Interface substitutions in a nanobody against an AbrB-family regulator

The target was an AbrB-family transcriptional regulator from Peptococcaceae, with the sequence: MKATGVVRRIDDLGRVVIPKEIRRTLRINNADPLEVFVDGKGKVILKKYEPIQDLSKYAKEYAASLFESLGRKTFICDEENIIAAAGIPAKQSMNKDISDDIKSLIKRDEPTLERDKIVIEGGERFPYILVTPVKLNEHSVGAIIMIADEEMGGLEINLTKTAANFLAKQLH

The site combined a helix, short stretches of strand and several loops. The binder, a nanobody, started as: EVQLVESGGGLVQAGGSLRLFCAASGFTVSDYNMAWLRQAPGKRREWVALIYSDGITYYADSVKDRFTISRDNAKNTVSLQMNSLKPEDTAIYFCARDGGFRYDLWGQGTQVTVSS

Folding the sequences together gives this model.
Amino acid sequence: MKATGVVRRIDDLGRVVIPKEIRRTLRINNADPLEVFVDGKGKVILKKYEPIQDLSKYAKEYAASLFESLGRKTFICDEENIIAAAGIPAKQSMNKDISDDIKSLIKRDEPTLERDKIVIEGGERFPYILVTPVKLNEHSVGAIIMIADEEMGGLEINLTKTAANFLAKQLH
Amino acid sequence: EVQLVESGGGLVQAGGSLRLFCAASGFTVSDYNMAWLRQAPGKRREWVALIYSDGITYYADSVKDRFTISRDNAKNTVSLQMNSLKPEDTAIYFCARDGGFRYDLWGQGTQVTVSS
């Protein structure tokens, strides 16, 4: 967690101003929905609300197309959960929490080829994975993840980058 | 104890048809996703078709509209109907049980050879 040095007062209606510099850095526009979280340590956390139904609708079609094109079992996730899968049973994958490894990889600028990683929290390690972030404006909103028993290469990277770009465009 | 045995491979002319069978023992095929994969000489094994436990099917783009995966629960078998065969379909075809994230049981394979 990064300190900004900014202090704001809450008013009698519960309002607090988010400074313009923070809104610009996080790409929060006027009227953008924010989700409010509380933690057990007395923090209030505001996160940009990402409508999971809209992403999930398109994600299922893209995961199926990638699986049919490349033969690689494919997940698509938002920042927290698996929201689509192809070649993988829904009961074993859908709405499962993504691992901390995946949460870190989603934030990368480019696709990453990784080995011996966990995709679903508490799940098994996979010999080879590809994680291709889905970027909306400079922020990751999710990722396309492929798993394999062999190393993946340029074809998987290029097709998942293309699919990630189209997915991001559908969120507008 | 648990095993998969493929059959029905052979030599066929281009444009012809062939039906492969996969007999399962030690488990019920309808409880699992079941798949066909193939390996051509000098190439890596590639996925061909998948049937989910609920009956939904997927096909690799290279075989879509030519191949049909199906399941016979009474005989505990999975089959692959291959139509409009091409020389590039020449491969050893494997039946596999899909444990969800990986294939956890494999047959020995059956050779399919498509002549020009």

Numbering is sequential along each chain. On the target, the helix presented F67 and E68, while the loops supplied K73, G87 to P89, and E124 to P127. All structures and binding outcomes were computational estimates, and none was measured.

With the starting nanobody as the reference, F101H in CDR3 was predicted to bind far worse. Binder F101 had nestled among target F75, I88, Q92, I120, E124, F126 and I147, whereas the histidine variant could not be placed reliably. A smaller, more polar ring probably suited this largely hydrophobic arrangement poorly.

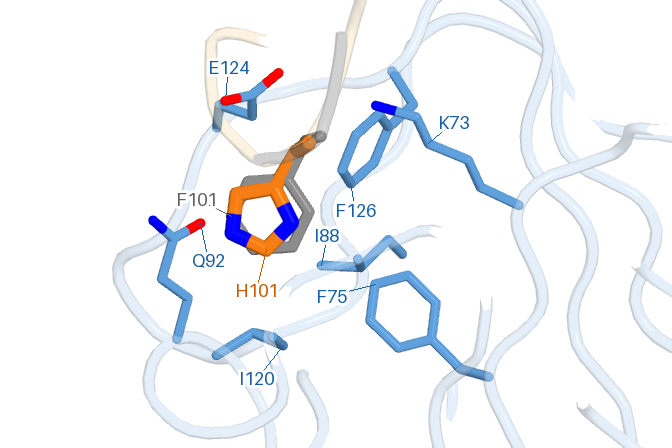
F101H near target F75, I88 and F126, with the old side chain gray, the new one orange and target residues blue. In every panel, a dashed line is a polar contact in that particular model; the description keeps to bonds found in a majority of the models.

L50I/Y59R/R102K gave a large predicted loss. In the reference, binder L50 lay against target F67 and G87, binder Y59 grazed target E68, and binder R102 formed a salt bridge with target E124. No dependable complex emerged, and the three effects could not be separated.

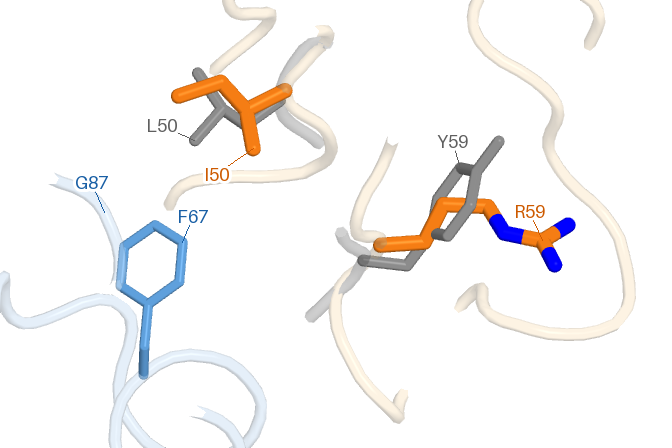
L50I and Y59R, with target F67 and G87.

Y103R in CDR3 was expected to hurt severely. The tyrosine had rested against target K73, so arginine may have introduced charge repulsion, although its position remained uncertain.

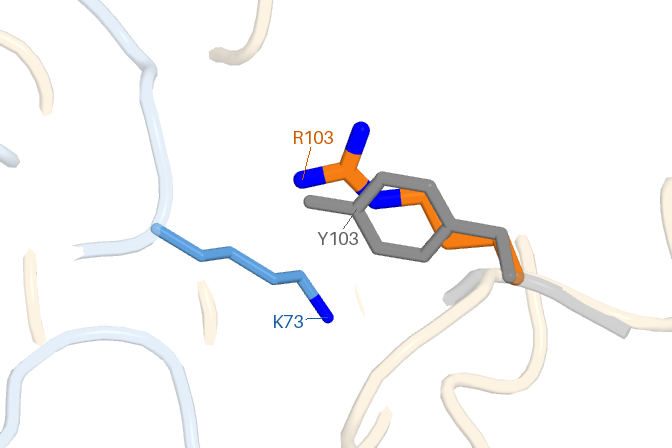
Y103R beside target K73.

The design N33L/D98T/F101M was predicted to be highly damaging. It altered a marginal contact between binder N33 and target P89, removed the charge that paired binder D98 with target K73, and replaced the ring of binder F101 with a flexible chain. Without a reliable model, no single substitution could be blamed.

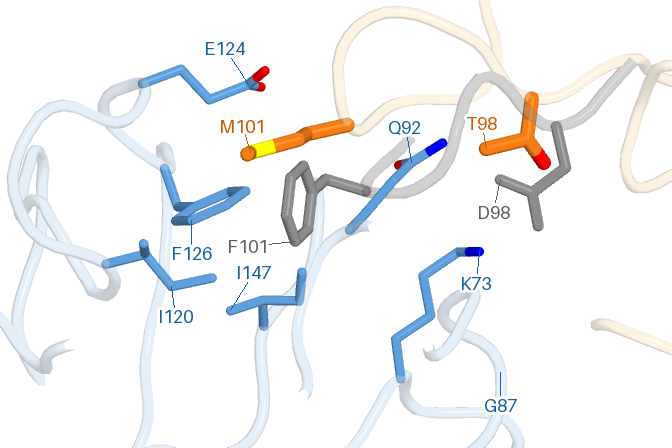
F101M and D98T overlaid on the reference pose, near target K73, I120 and F126.

F101E was predicted to bind far worse. The variant had no well-defined binding mode, plausibly because burying a carboxylate among the phenylalanine's hydrophobic neighbours would be costly.

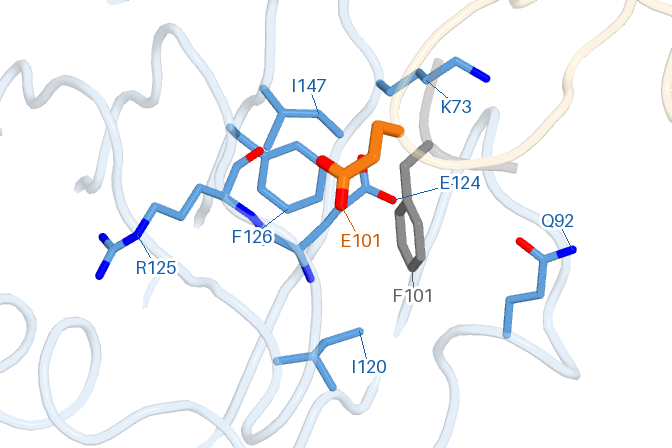
F101E overlaid on the reference pose, near target I120, E124 and F126.

Y52L in CDR2 produced a large predicted gain and became the reference. Tyrosine had hydrogen-bonded to the backbone of target G87 and I88; leucine instead made nonpolar contact with G87 and P89. Binder Y58 also reached target A86 and G87, and the binder Y59 backbone bonded to target E68, although binder D61 lost its packing there. The smaller side chain may have let CDR2 settle closer.

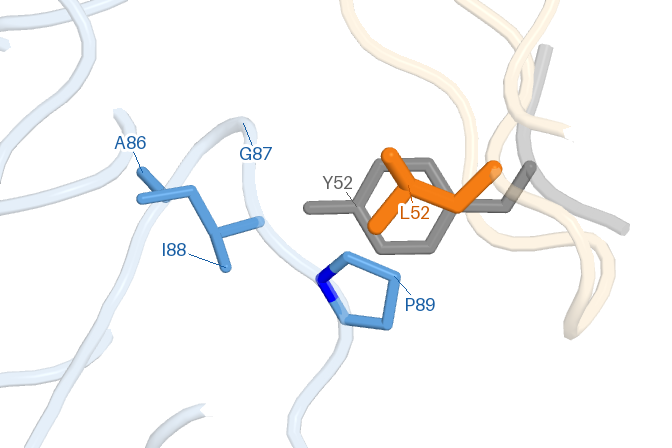
Y52L beside target G87, I88 and P89.

For N33L/L52F/D54F, the prediction was a large loss. Binder N33 and L52 had both leaned on target P89, while binder D54 skimmed target P89 and A90. Bulkier residues may have crowded this loop, but the model was too uncertain to confirm it.

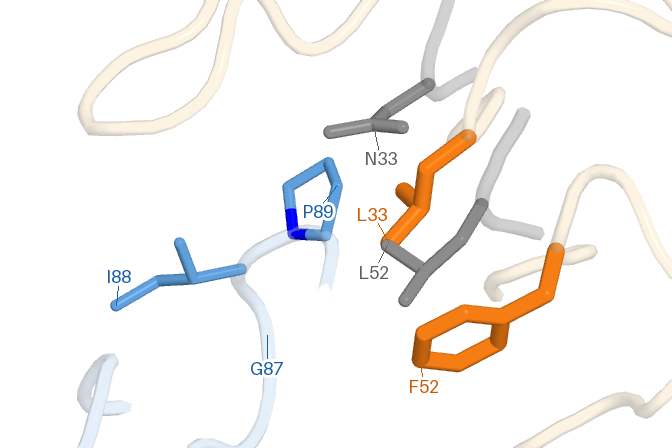
L52F and N33L near target G87, I88 and P89.

F101Y was predicted to be advantageous and was carried forward. In the Y52L reference, binder F101 lay against target E124, F126 and P127, a different setting from its starting one. Tyrosine kept these neighbours and added target D149, suggesting that its hydroxyl suited the polar edge of this patch.

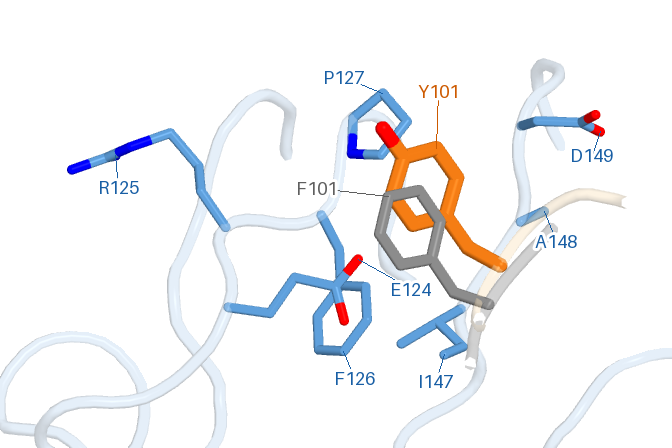
F101Y among target E124, F126, P127 and D149.

The reversion L52Y was expected to hurt greatly. Tyrosine touched target I88 and P89 and bonded to the I88 backbone, but gave up leucine's contact with target G87. The nanobody shifted, withdrawing its Y58 from target A64, A86 and G87 and bringing its R44 near the like-charged target R72. The hydrogen bond apparently could not offset this displacement.

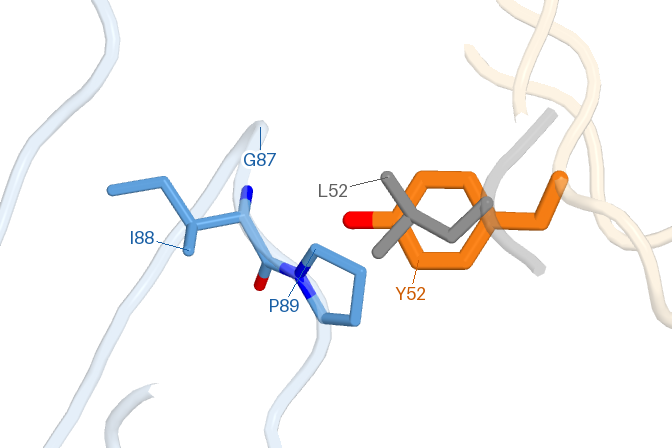
L52Y beside target G87, I88 and P89.

G99S/G100N/Y101H was predicted to bind better and became the reference. Binder N100 kept glycine's backbone hydrogen bond to target K73 and added a bond to target E124. Binder H101 also bonded to E124 and stayed against target F126 and P127. Binder S99 made no persistent contact, and binder positions 101 and 102 no longer rested on target D149. Polar pairing with E124 may explain the gain, though no substitution was isolated. Given the earlier F101H result, histidine's value seemed to depend on its surroundings.

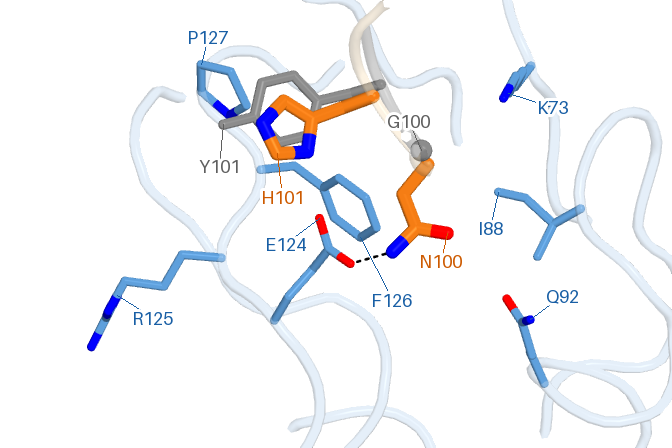
Y101H and G100N near target K73, E124, F126 and P127.

A predicted loss followed I56F/N100G/H101F. Binder position 56 made no lasting contact either way. Binder G100 retained the backbone bond to target K73, and binder F101 met target E124, F126 and I147, but these positions no longer hydrogen-bonded to E124, a possible cause. Binder K64 also lost its packing against target E68.

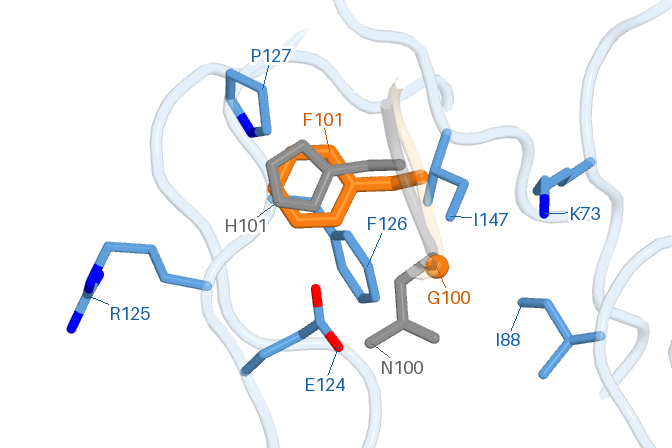
H101F and N100G near target K73, E124, F126 and I147.

N33Y in CDR1 was predicted to be severely damaging. Asparagine had sat against target P89, and the variant could not be positioned with confidence, perhaps because the ring lacked room.

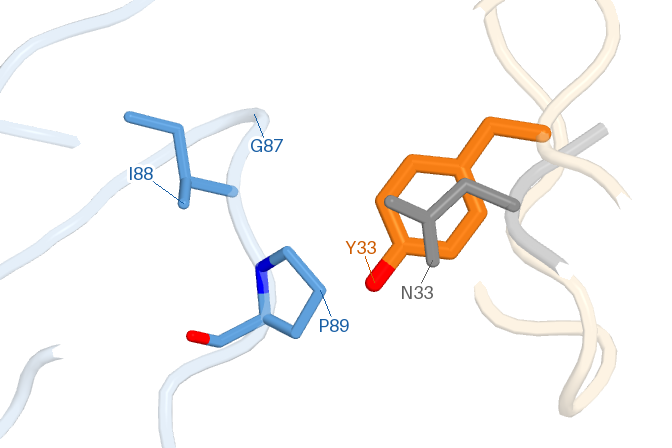
N33Y near target G87, I88 and P89.

The design L52K/Y59D/D98S was predicted to bind far worse. It put a charge where binder L52 had met target G87 to P89, placed an acid where the binder Y59 backbone had bonded to target E68, and removed the salt bridge from binder D98 to target K73. Any of these could have contributed, and no trustworthy complex was obtained.

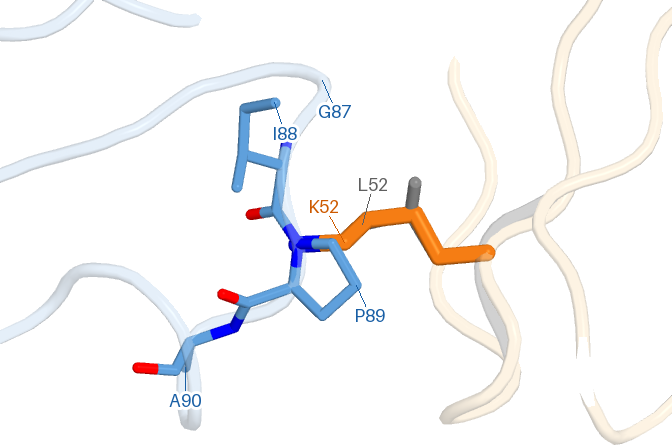
L52K overlaid on the reference pose, beside target G87 to A90.

N100L was predicted to be tolerated, with essentially no change, and the reference was kept. Leucine preserved the backbone bond to target K73 and exchanged the hydrogen bond to target E124 for contact with target I88 and F126. Binder H101 gained a backbone bond to target D149, which binder R102 also touched. These gains seemingly balanced the lost bond.

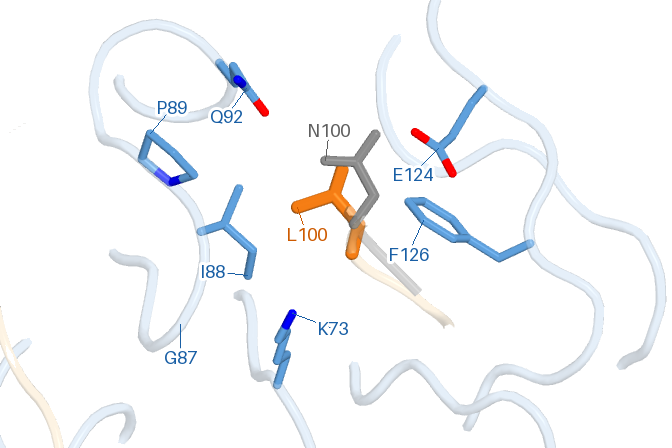
N100L among target K73, I88, E124 and F126.

D54S in CDR2 brought a large predicted loss. Aspartate had only brushed target P89 and A90, and serine made no stable contact, so direct interactions explained little. However, binder N33 and L52 both lost contact with target P89, suggesting that the aspartate helped position the binder's loops.

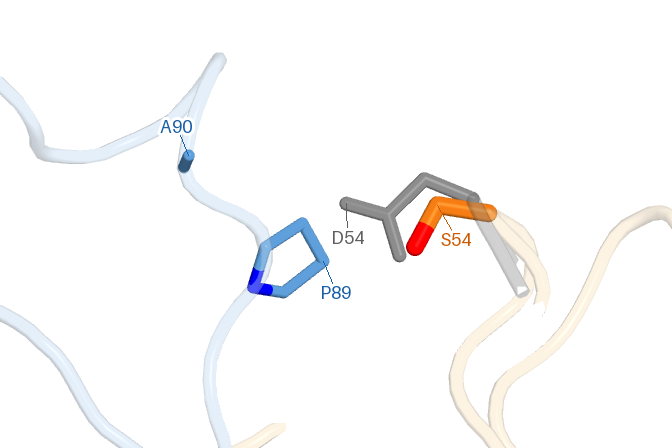
D54S near target P89 and A90.

The best design overall carried Y52L/G99S/G100N/F101H and was predicted to bind far better than the start, with a confidently modelled interface. Its sequence was: EVQLVESGGGLVQAGGSLRLFCAASGFTVSDYNMAWLRQAPGKRREWVALILSDGITYYADSVKDRFTISRDNAKNTVSLQMNSLKPEDTAIYFCARDSNHRYDLWGQGTQVTVSS

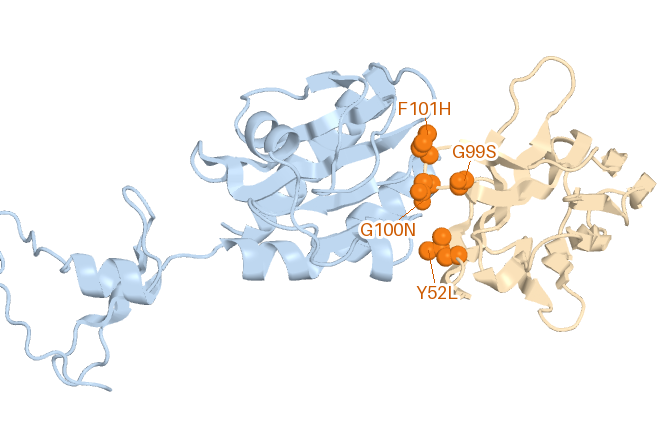
The final complex, with the target pale blue, the binder pale orange and side chains differing from the start as orange spheres.

Taken together, the predictions favored a close fit to the target's G87 to P89 loop, with a compact, nonpolar leucine at binder position 52 and the small, polar N33 and D54 retained. Around target F67 and E68, the modelled interface relied on hydrophobic and aromatic binder residues W47, L50 and Y58. Salt bridges joined binder R44, K64 and D98 to target E150, E68 and K73, respectively, although none of these six binder residues was varied alone.

In CDR3, the predictions favored a ring at position 101 against target F126 and P127: tyrosine once L52 was present, or histidine together with S99 and N100. Binder position 100 accepted either asparagine or leucine. The predictions argued against tyrosine at binder positions 33 or 52, serine at 54, glutamate at 101 and arginine at 103.